Biochemist: The target is an M3 family oligoendopeptidase from Nitrosopumilaceae.

Its sequence is: MADITSEDRERIKLLTLISSSKHEFDKLSLEQLARLEELLKKKDYSHDKKADKSKTKFLKRINVRIYELTEGKGIWG

The starting nanobody, numbered sequentially along its chain, is: ELQLVESGGGLVQAGGSLTVSCAASGFNFRIYAMGWSRQAPGKERELVAGISYRENLYYADTVKGRFTISRDNAKNTLYLQMNSLKPEDTAMYYCARAKVRDSPDSEPGFYWGQGTQVTVSG

Backbone model:
Amino acid sequence: MADITSEDRERIKLLTLISSSKHEFDKLSLEQLARLEELLKKKDYSHDKKADKSKTKFLKRINVRIYELTEGKGIWG
Amino acid sequence: ELQLVESGGGLVQAGGSLTVSCAASGFNFRIYAMGWSRQAPGKERELVAGISYRENLYYADTVKGRFTISRDNAKNTLYLQMNSLKPEDTAMYYCARAKVRDSPDSEPGFYWGQGTQVTVSG
């Protein structure tokens, strides 16, 4: 049994990359962004309204960054 | 390991319809733009249709209004519905995964599968 799961450690690691950068989401790859989105959606923050609001803000920013990476004519070669 | 496996090709009469499918595995299908390319003998590969992560659509002028691309992220499957087929649509049809724009050097380039043959007679 572990109080902190491997998913907890992974989420914290990805969040730390964001907090240490001026252009926080630029440092994450598409796969890292998708993984962070998944991990944030899994974590229940409803007991802490401030944390829940931050989760919503991060998910919105992740969605915008994924859009920036995956749209445009240059993706077809 | 990344795999794109096309199916549903065959022989069809001019004016007919056909749907080809692509089963994707080995990567996070839902977050990549996906598309269909085709290549006829002696011709260069042509991007026929594309569908982005947010389902924005692209069609080549030669197929616009006749072909419909779609995706099912729950089944990791890409589709191309082809209507009003012409002999000039005869080609090997390839499922393709687009590259990621402005990504770190962790993302592979453009990929395509083995293909499925579509032959339009008449």

Every structure and binding outcome here is computed rather than measured.

What happens to the binder with lysine in place of Arg30 in CDR1 and tyrosine in place of Glu107 in CDR3?

Structural biologist: The pair is predicted to be tolerated, with no real change, so the start remains the running best. Neither design is placed reliably on the target, which leaves no contacts to interpret.

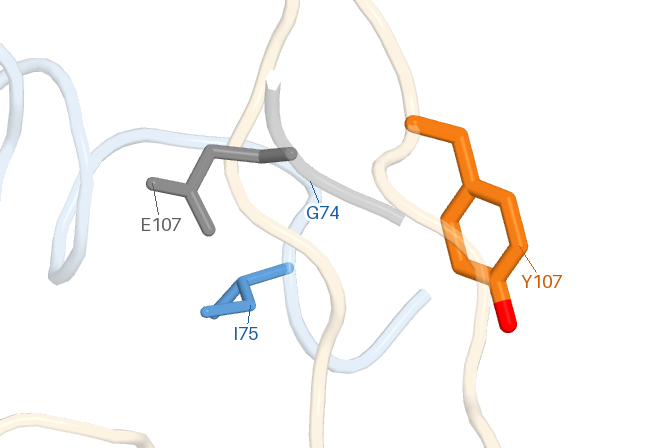
Tyrosine (orange) in place of Glu107 (gray) is shown with target Gly74 and Ile75 (blue), with the old binder laid onto the new pose. Only one of the repeated predictions is pictured each time, with dashes for its possible hydrogen bonds; a bond that most other predictions lack is treated as absent in the text.

Biochemist: What about alanine in place of Tyr53 in CDR2, with glutamate in place of Lys99 in CDR3?

Structural biologist: That variant is predicted to be damaging. It removes an aromatic ring and reverses a charge, but with the binding geometry still uncertain, I can't say which matters.

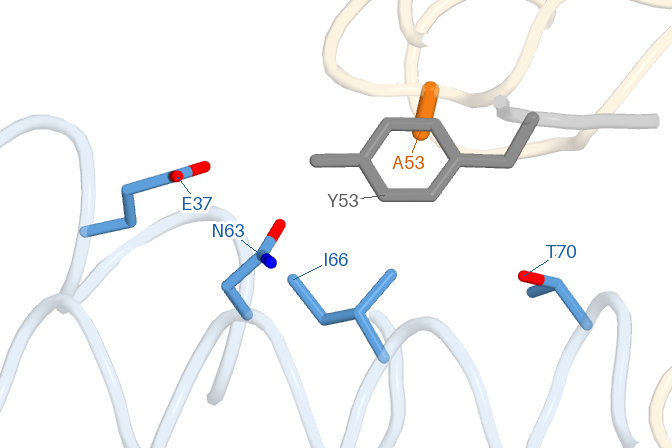
Alanine in place of Tyr53 is shown with target Glu37, Asn63, Ile66 and Thr70.

Biochemist: And phenylalanine in place of Arg54, in CDR2?

Structural biologist: This edit is predicted to be advantageous, and the variant becomes the running best. The binder now has a credible placement, with Phe54 against target Asn63, Ile66 and Tyr67. That partly hydrophobic helix surface probably suits an aromatic ring better than a flexible, charged side chain.

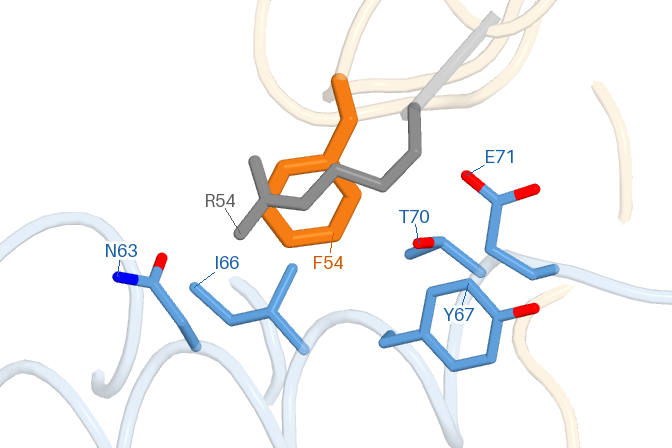
Phenylalanine in place of Arg54 appears with target Asn63, Ile66 and Tyr67.

Biochemist: Keeping Phe54, what does threonine in place of Ser52 do in the same loop?

Structural biologist: It is predicted to be advantageous and joins the running best. Ser52 hydrogen-bonds to target Glu71, and threonine keeps that bond while also packing against the glutamate. The extra methyl group plausibly gives a closer fit, although binder Asp105 loses its contact with target Ser29.

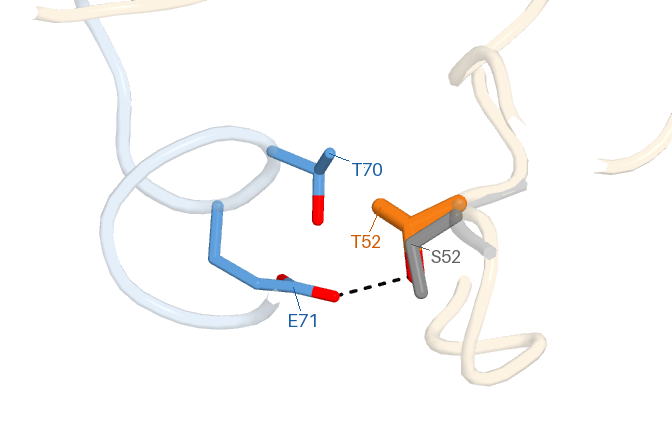
Threonine in place of Ser52 is drawn with target Thr70 and Glu71.

Biochemist: With Thr52 carried forward, how does glutamate in place of Phe54 fare?

Structural biologist: The prediction is that it's damaging. The ring lies against target Ile66, Tyr67 and Glu71, whereas glutamate touches and hydrogen-bonds to Asn63 alone. Binder Arg30 gains a salt bridge to target Glu37, but binder Tyr32 and Thr52 lose their hydrogen bonds. Both charges do worse than phenylalanine here, suggesting that the site rewards hydrophobic packing.

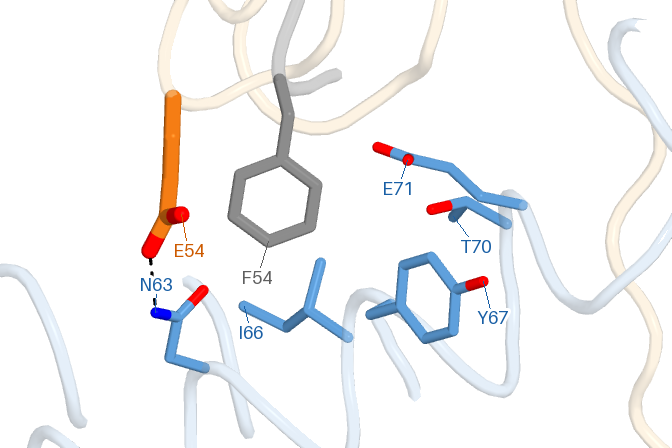
Glutamate in place of Phe54 is shown with target Asn63, Ile66, Tyr67 and Glu71.

Biochemist: In CDR3, what comes of tyrosine in place of Arg101?

Structural biologist: It is predicted to be damaging. Arg101 pairs its backbone with that of target Leu69, rests against Leu69 and Ile75, and hydrogen-bonds to the backbone of Glu71. Tyrosine only grazes Leu69 and the target loop from Gly72 to Ile75. A rigid ring may be unable to follow arginine's path around the helix end.

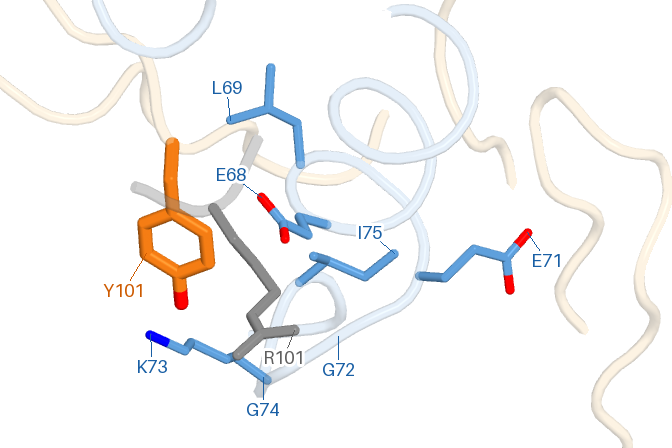
Tyrosine in place of Arg101 appears with target Leu69 and Glu71 through Ile75.

Biochemist: And something smaller, serine in place of Arg101?

Structural biologist: That too is predicted to be damaging. Serine preserves the backbone bond to target Leu69 and finds a hydrogen bond to Lys73, but gives up the packing against Leu69 and Ile75 and the bond to Glu71. Taken together, the two variants suggest that arginine's reach and hydrogen-bond donors matter, beyond its backbone.

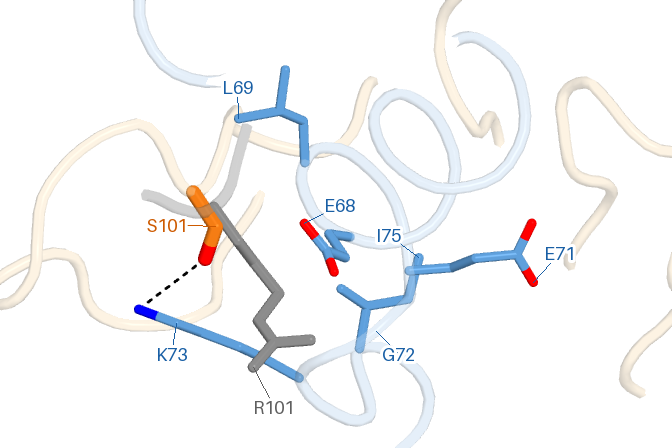
Serine in place of Arg101 is drawn with target Leu69, Glu71, Lys73 and Ile75.

Biochemist: What about phenylalanine in place of Tyr32 in CDR1, together with tyrosine in place of Phe110 in CDR3?

Structural biologist: The combination is predicted to be damaging. Tyr32 sits against target Leu30 and hydrogen-bonds to Glu31, while phenylalanine, lacking the hydroxyl, makes no lasting contact. Binder position 110 trades packing against target Trp76 for a hydrogen bond to the Ile75 backbone. Either the lost hydroxyl or the added one could be responsible.

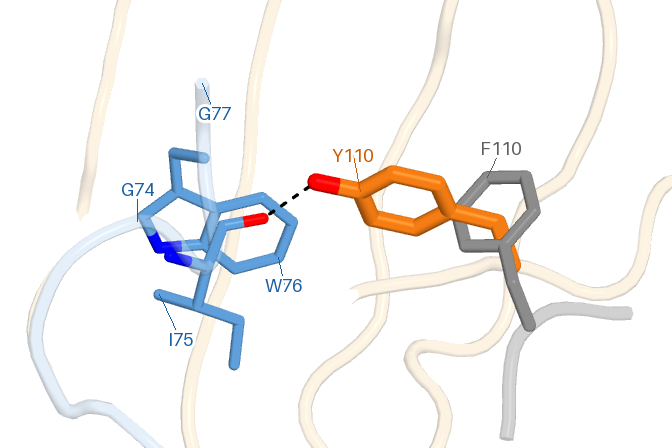
Tyrosine in place of Phe110 is shown with target Gly74 through Gly77.

Biochemist: How does valine in place of Ala98, in CDR3, compare with the running best?

Structural biologist: Valine is predicted to be damaging. Alanine nestles against target Ile75 and Trp76, but valine merely brushes Thr70, and neighbouring binder Lys99 loses its backbone bond and packing with target Ile75. I infer that there is too little room for a branched side chain.

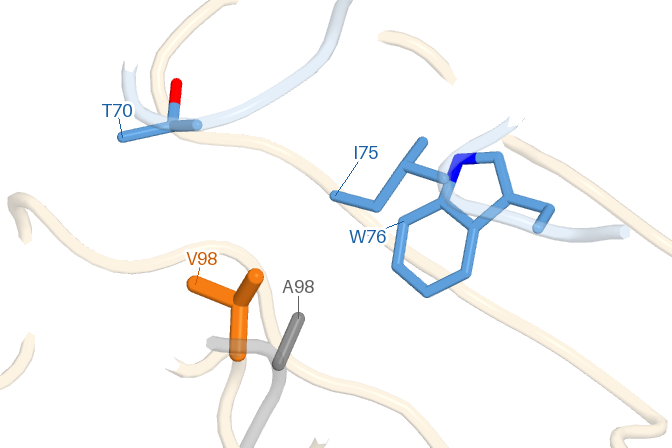
Valine in place of Ala98 appears with target Thr70, Ile75 and Trp76.

Biochemist: And leucine in place of Ala98, with tyrosine in place of Asp102 in the same loop?

Structural biologist: This variant is predicted to be severely damaging. In the running best, Ala98 meets target Ile75 and Trp76, and the Asp102 backbone hydrogen-bonds to target Arg65. The variant has no dependable placement at all. Crowding at position 98 would fit the valine result, but the tyrosine may contribute.

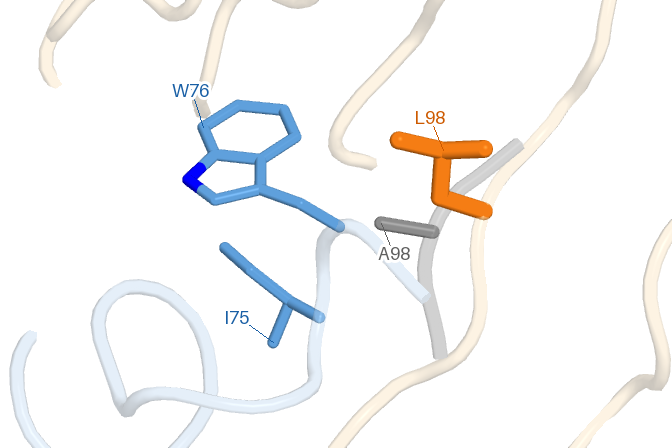
Leucine in place of Ala98 is drawn with target Ile75 and Trp76.

Biochemist: Further along CDR3, what does glutamine in place of Pro104 do?

Structural biologist: It is predicted to be tolerated, but brings no gain and isn't kept. Proline touches target Leu28 and Ser29, and glutamine retains the Ser29 contact. The proline ring therefore seems dispensable.

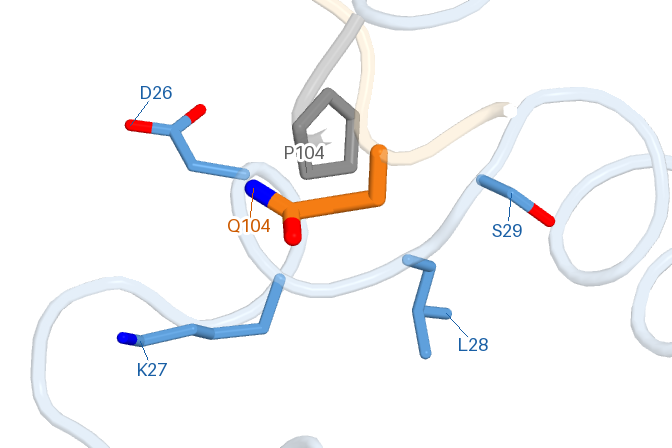
Glutamine in place of Pro104 is shown with target Asp26 through Ser29.

Biochemist: What about leucine in place of both Tyr32 and Pro104?

Structural biologist: Together they are predicted to be strongly damaging. Tyr32 engages target Leu30 and Glu31, and Pro104 meets target Leu28 and Ser29, but the variant can't be positioned with confidence. Both variants that remove Tyr32 do worse, which casts suspicion on that loss, although neither isolates it.

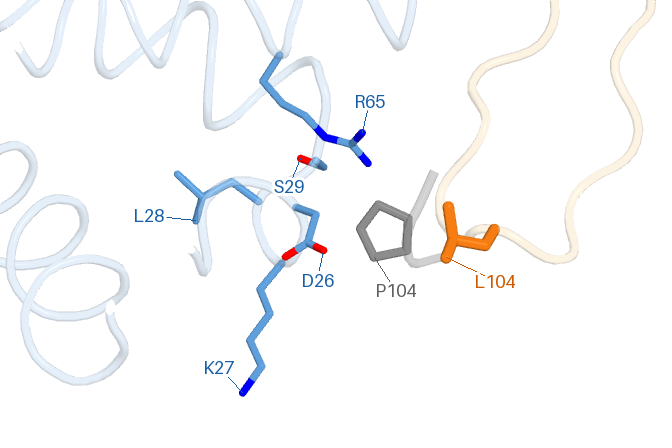
Leucine in place of Pro104 appears with target Leu28, Ser29 and Arg65, with the variant laid onto the earlier design's pose.

Biochemist: How does arginine in place of Lys99 fare?

Structural biologist: The swap is predicted to be neutral, so lysine stays. Arginine keeps the backbone pairing and packing with target Ile75, and leans against Gly74 where lysine makes a hydrogen bond. Either long, positive side chain appears to serve.

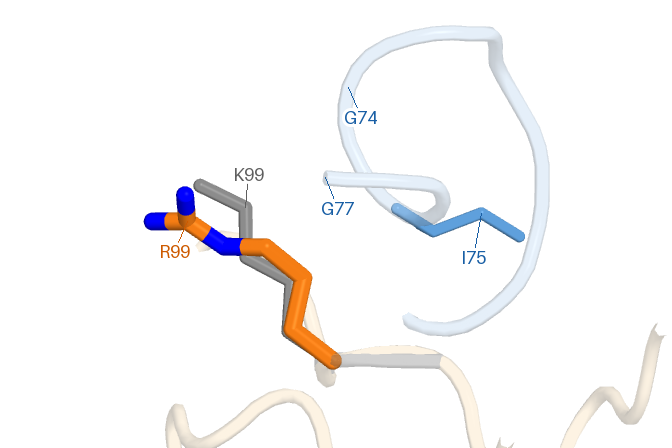
Arginine in place of Lys99 is drawn with target Gly74, Ile75 and Gly77.

Biochemist: And leucine in place of Phe110?

Structural biologist: It is predicted to be tolerated, leaving the running best unchanged. Phenylalanine packs against target Trp76, whereas leucine only skims Ile75, Trp76 and Gly77. That ring contact apparently contributes little.

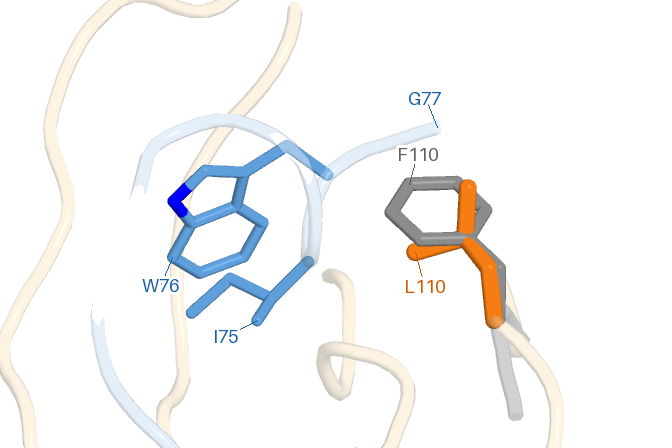
Leucine in place of Phe110 is shown with target Ile75, Trp76 and Gly77.

Biochemist: Back in CDR1, what happens with proline in place of Ala33?

Structural biologist: Proline is predicted to be tolerated, without benefit, and isn't carried forward. It extends alanine's contact with target Trp76 to Thr70 and Ile75. However, binder Ala98 loses target Trp76 and binder Lys99 loses its hold on target Ile75, so gains and losses may cancel.

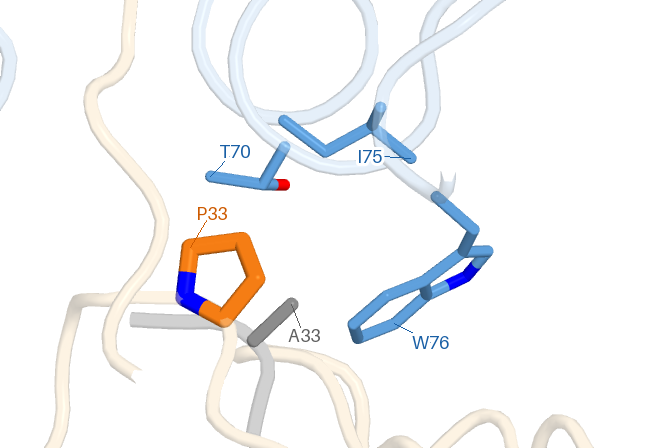
Proline in place of Ala33 appears with target Thr70, Ile75 and Trp76.

Biochemist: What about threonine in place of Asn28 in CDR1, with arginine in place of Pro104?

Structural biologist: The pair is predicted to be advantageous, and both edits enter the running best. Asn28 has no stable contact, whereas threonine hydrogen-bonds to target Glu31 through backbone and side chain and touches Ala34. Arg104 gives up proline's contacts with target Leu28 and Ser29 and scarcely reaches Asp26.

Nearby, binder Arg30 gains a salt bridge to target Glu37 and a bond to the Ala34 backbone, and binder Ile31 exchanges target Glu31 for Ile66. This suggests a better seated CDR1, but neither edit appears alone, so the credit can't be assigned.

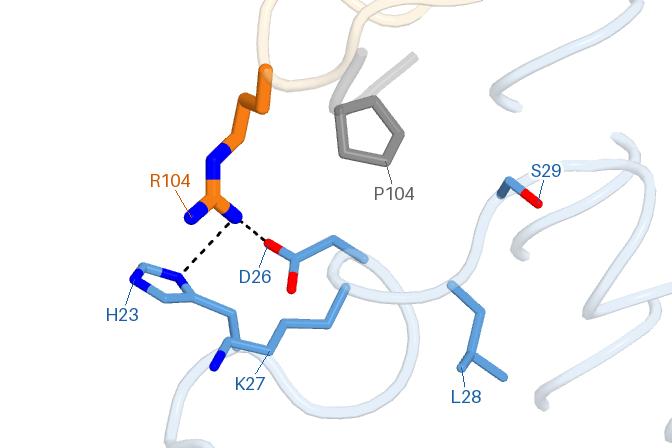
Arginine in place of Pro104 is drawn with target His23 and Asp26 through Ser29.

Biochemist: From that design, what comes of leucine in place of Ile31 in CDR1 and glutamate in place of Tyr53 in CDR2?

Structural biologist: They are predicted to be severely damaging. Ile31 lies against target Leu30, Ala34 and Ile66, while Tyr53 touches target Ile66 and hydrogen-bonds to Glu37. With both replaced, no reliable binding geometry remains. The new glutamate might repel Glu37, but this variant can't separate the edits.

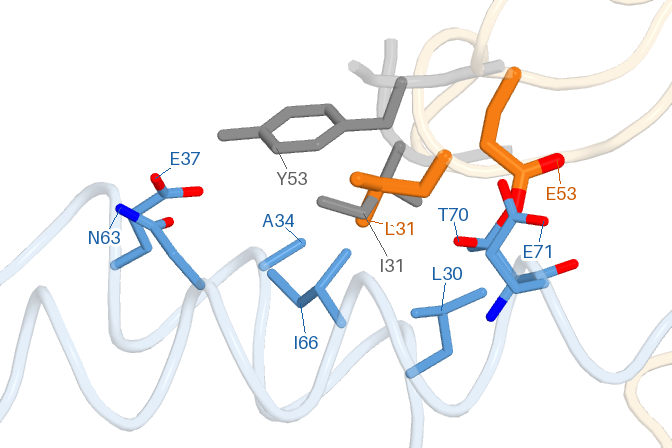
Leucine in place of Ile31 and glutamate in place of Tyr53 are shown with target Leu30, Ala34, Glu37 and Ile66.

Biochemist: And tyrosine in place of Asp105, in CDR3?

Structural biologist: That is predicted to be neutral, so aspartate remains. Asp105 has no persistent partner, and tyrosine adds a hydrogen bond to the backbone of target Lys27. Meanwhile binder Glu107 loses target Ser29 and Leu30, and binder Lys99 loses its bond to target Gly74, perhaps offsetting the gain.

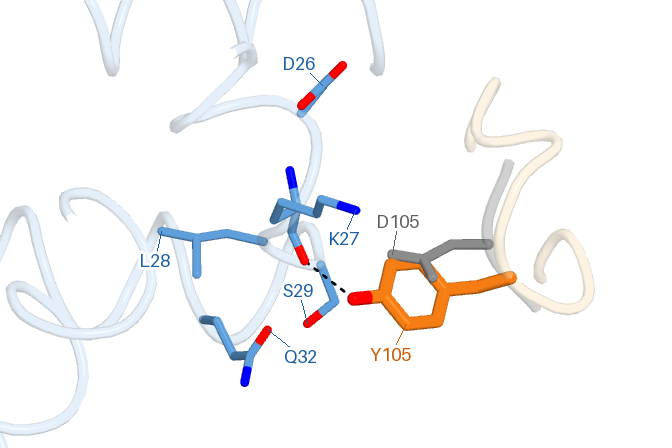
Tyrosine in place of Asp105 appears with target Asp26 through Ser29 and Gln32.

Biochemist: What does leucine in place of Ile31 do by itself?

Structural biologist: Even alone, it is predicted to be strongly damaging. Leucine still meets target Leu30 and Ala34, but contacts Glu31 instead of Ile66. Binder Thr28 loses its backbone bond to target Glu31, and both it and binder Arg30 lose contact with target Ala34.

The isomers differ only in where they branch, so isoleucine's shape probably lets it bridge the two target helices and position its neighbours. This edit could also account for the result with glutamate at position 53, whose own effect remains unknown.

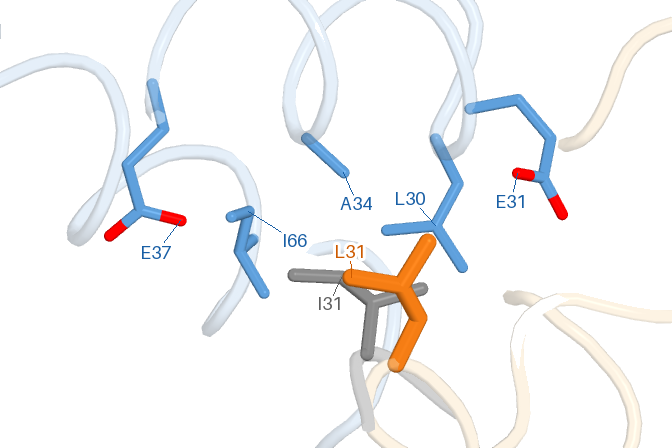
Leucine in place of Ile31 is drawn with target Leu30, Glu31, Ala34 and Ile66.

Biochemist: Which design comes out best overall?

Structural biologist: It has threonine in place of both Asn28 and Ser52, phenylalanine in place of Arg54, and arginine in place of Pro104. It is predicted to be far better than the start, with moderate confidence in the modelled interface.

Its sequence is: ELQLVESGGGLVQAGGSLTVSCAASGFTFRIYAMGWSRQAPGKERELVAGITYFENLYYADTVKGRFTISRDNAKNTLYLQMNSLKPEDTAMYYCARAKVRDSRDSEPGFYWGQGTQVTVSG

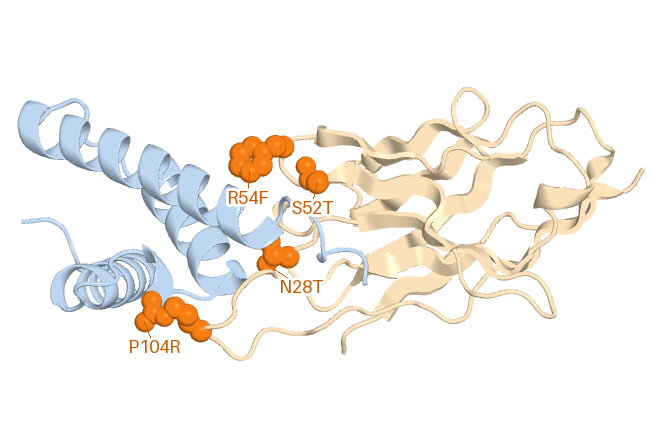
The whole final complex shows the target in pale blue, the binder in pale orange, and the side chains that differ from the start as orange spheres.

Biochemist: So what does this target want from a binder?

Structural biologist: Along the target's helices, the predictions favor closely fitted hydrophobic side chains: isoleucine at binder position 31, spanning target Leu30, Ala34 and Ile66, and phenylalanine at 54, against target Ile66 and Tyr67. Around these, they favor polar partners for the target's glutamates. Binder Thr52 meets Glu71, binder Thr28 and Tyr32 meet Glu31, and binder Arg30 and Tyr53 meet Glu37, though only Thr52 is supported by a single edit.

In CDR3, they favor a small alanine at 98 against target Ile75 and Trp76, lysine or arginine at 99, and arginine at 101 reaching target Leu69 and Glu71. Binder positions 33, 104, 105 and 110 allow some variation.

They disfavor charge at 54, extra bulk at 98, tyrosine or serine at 101, probably the loss of Tyr32, and especially leucine at 31, however conservative that edit looks.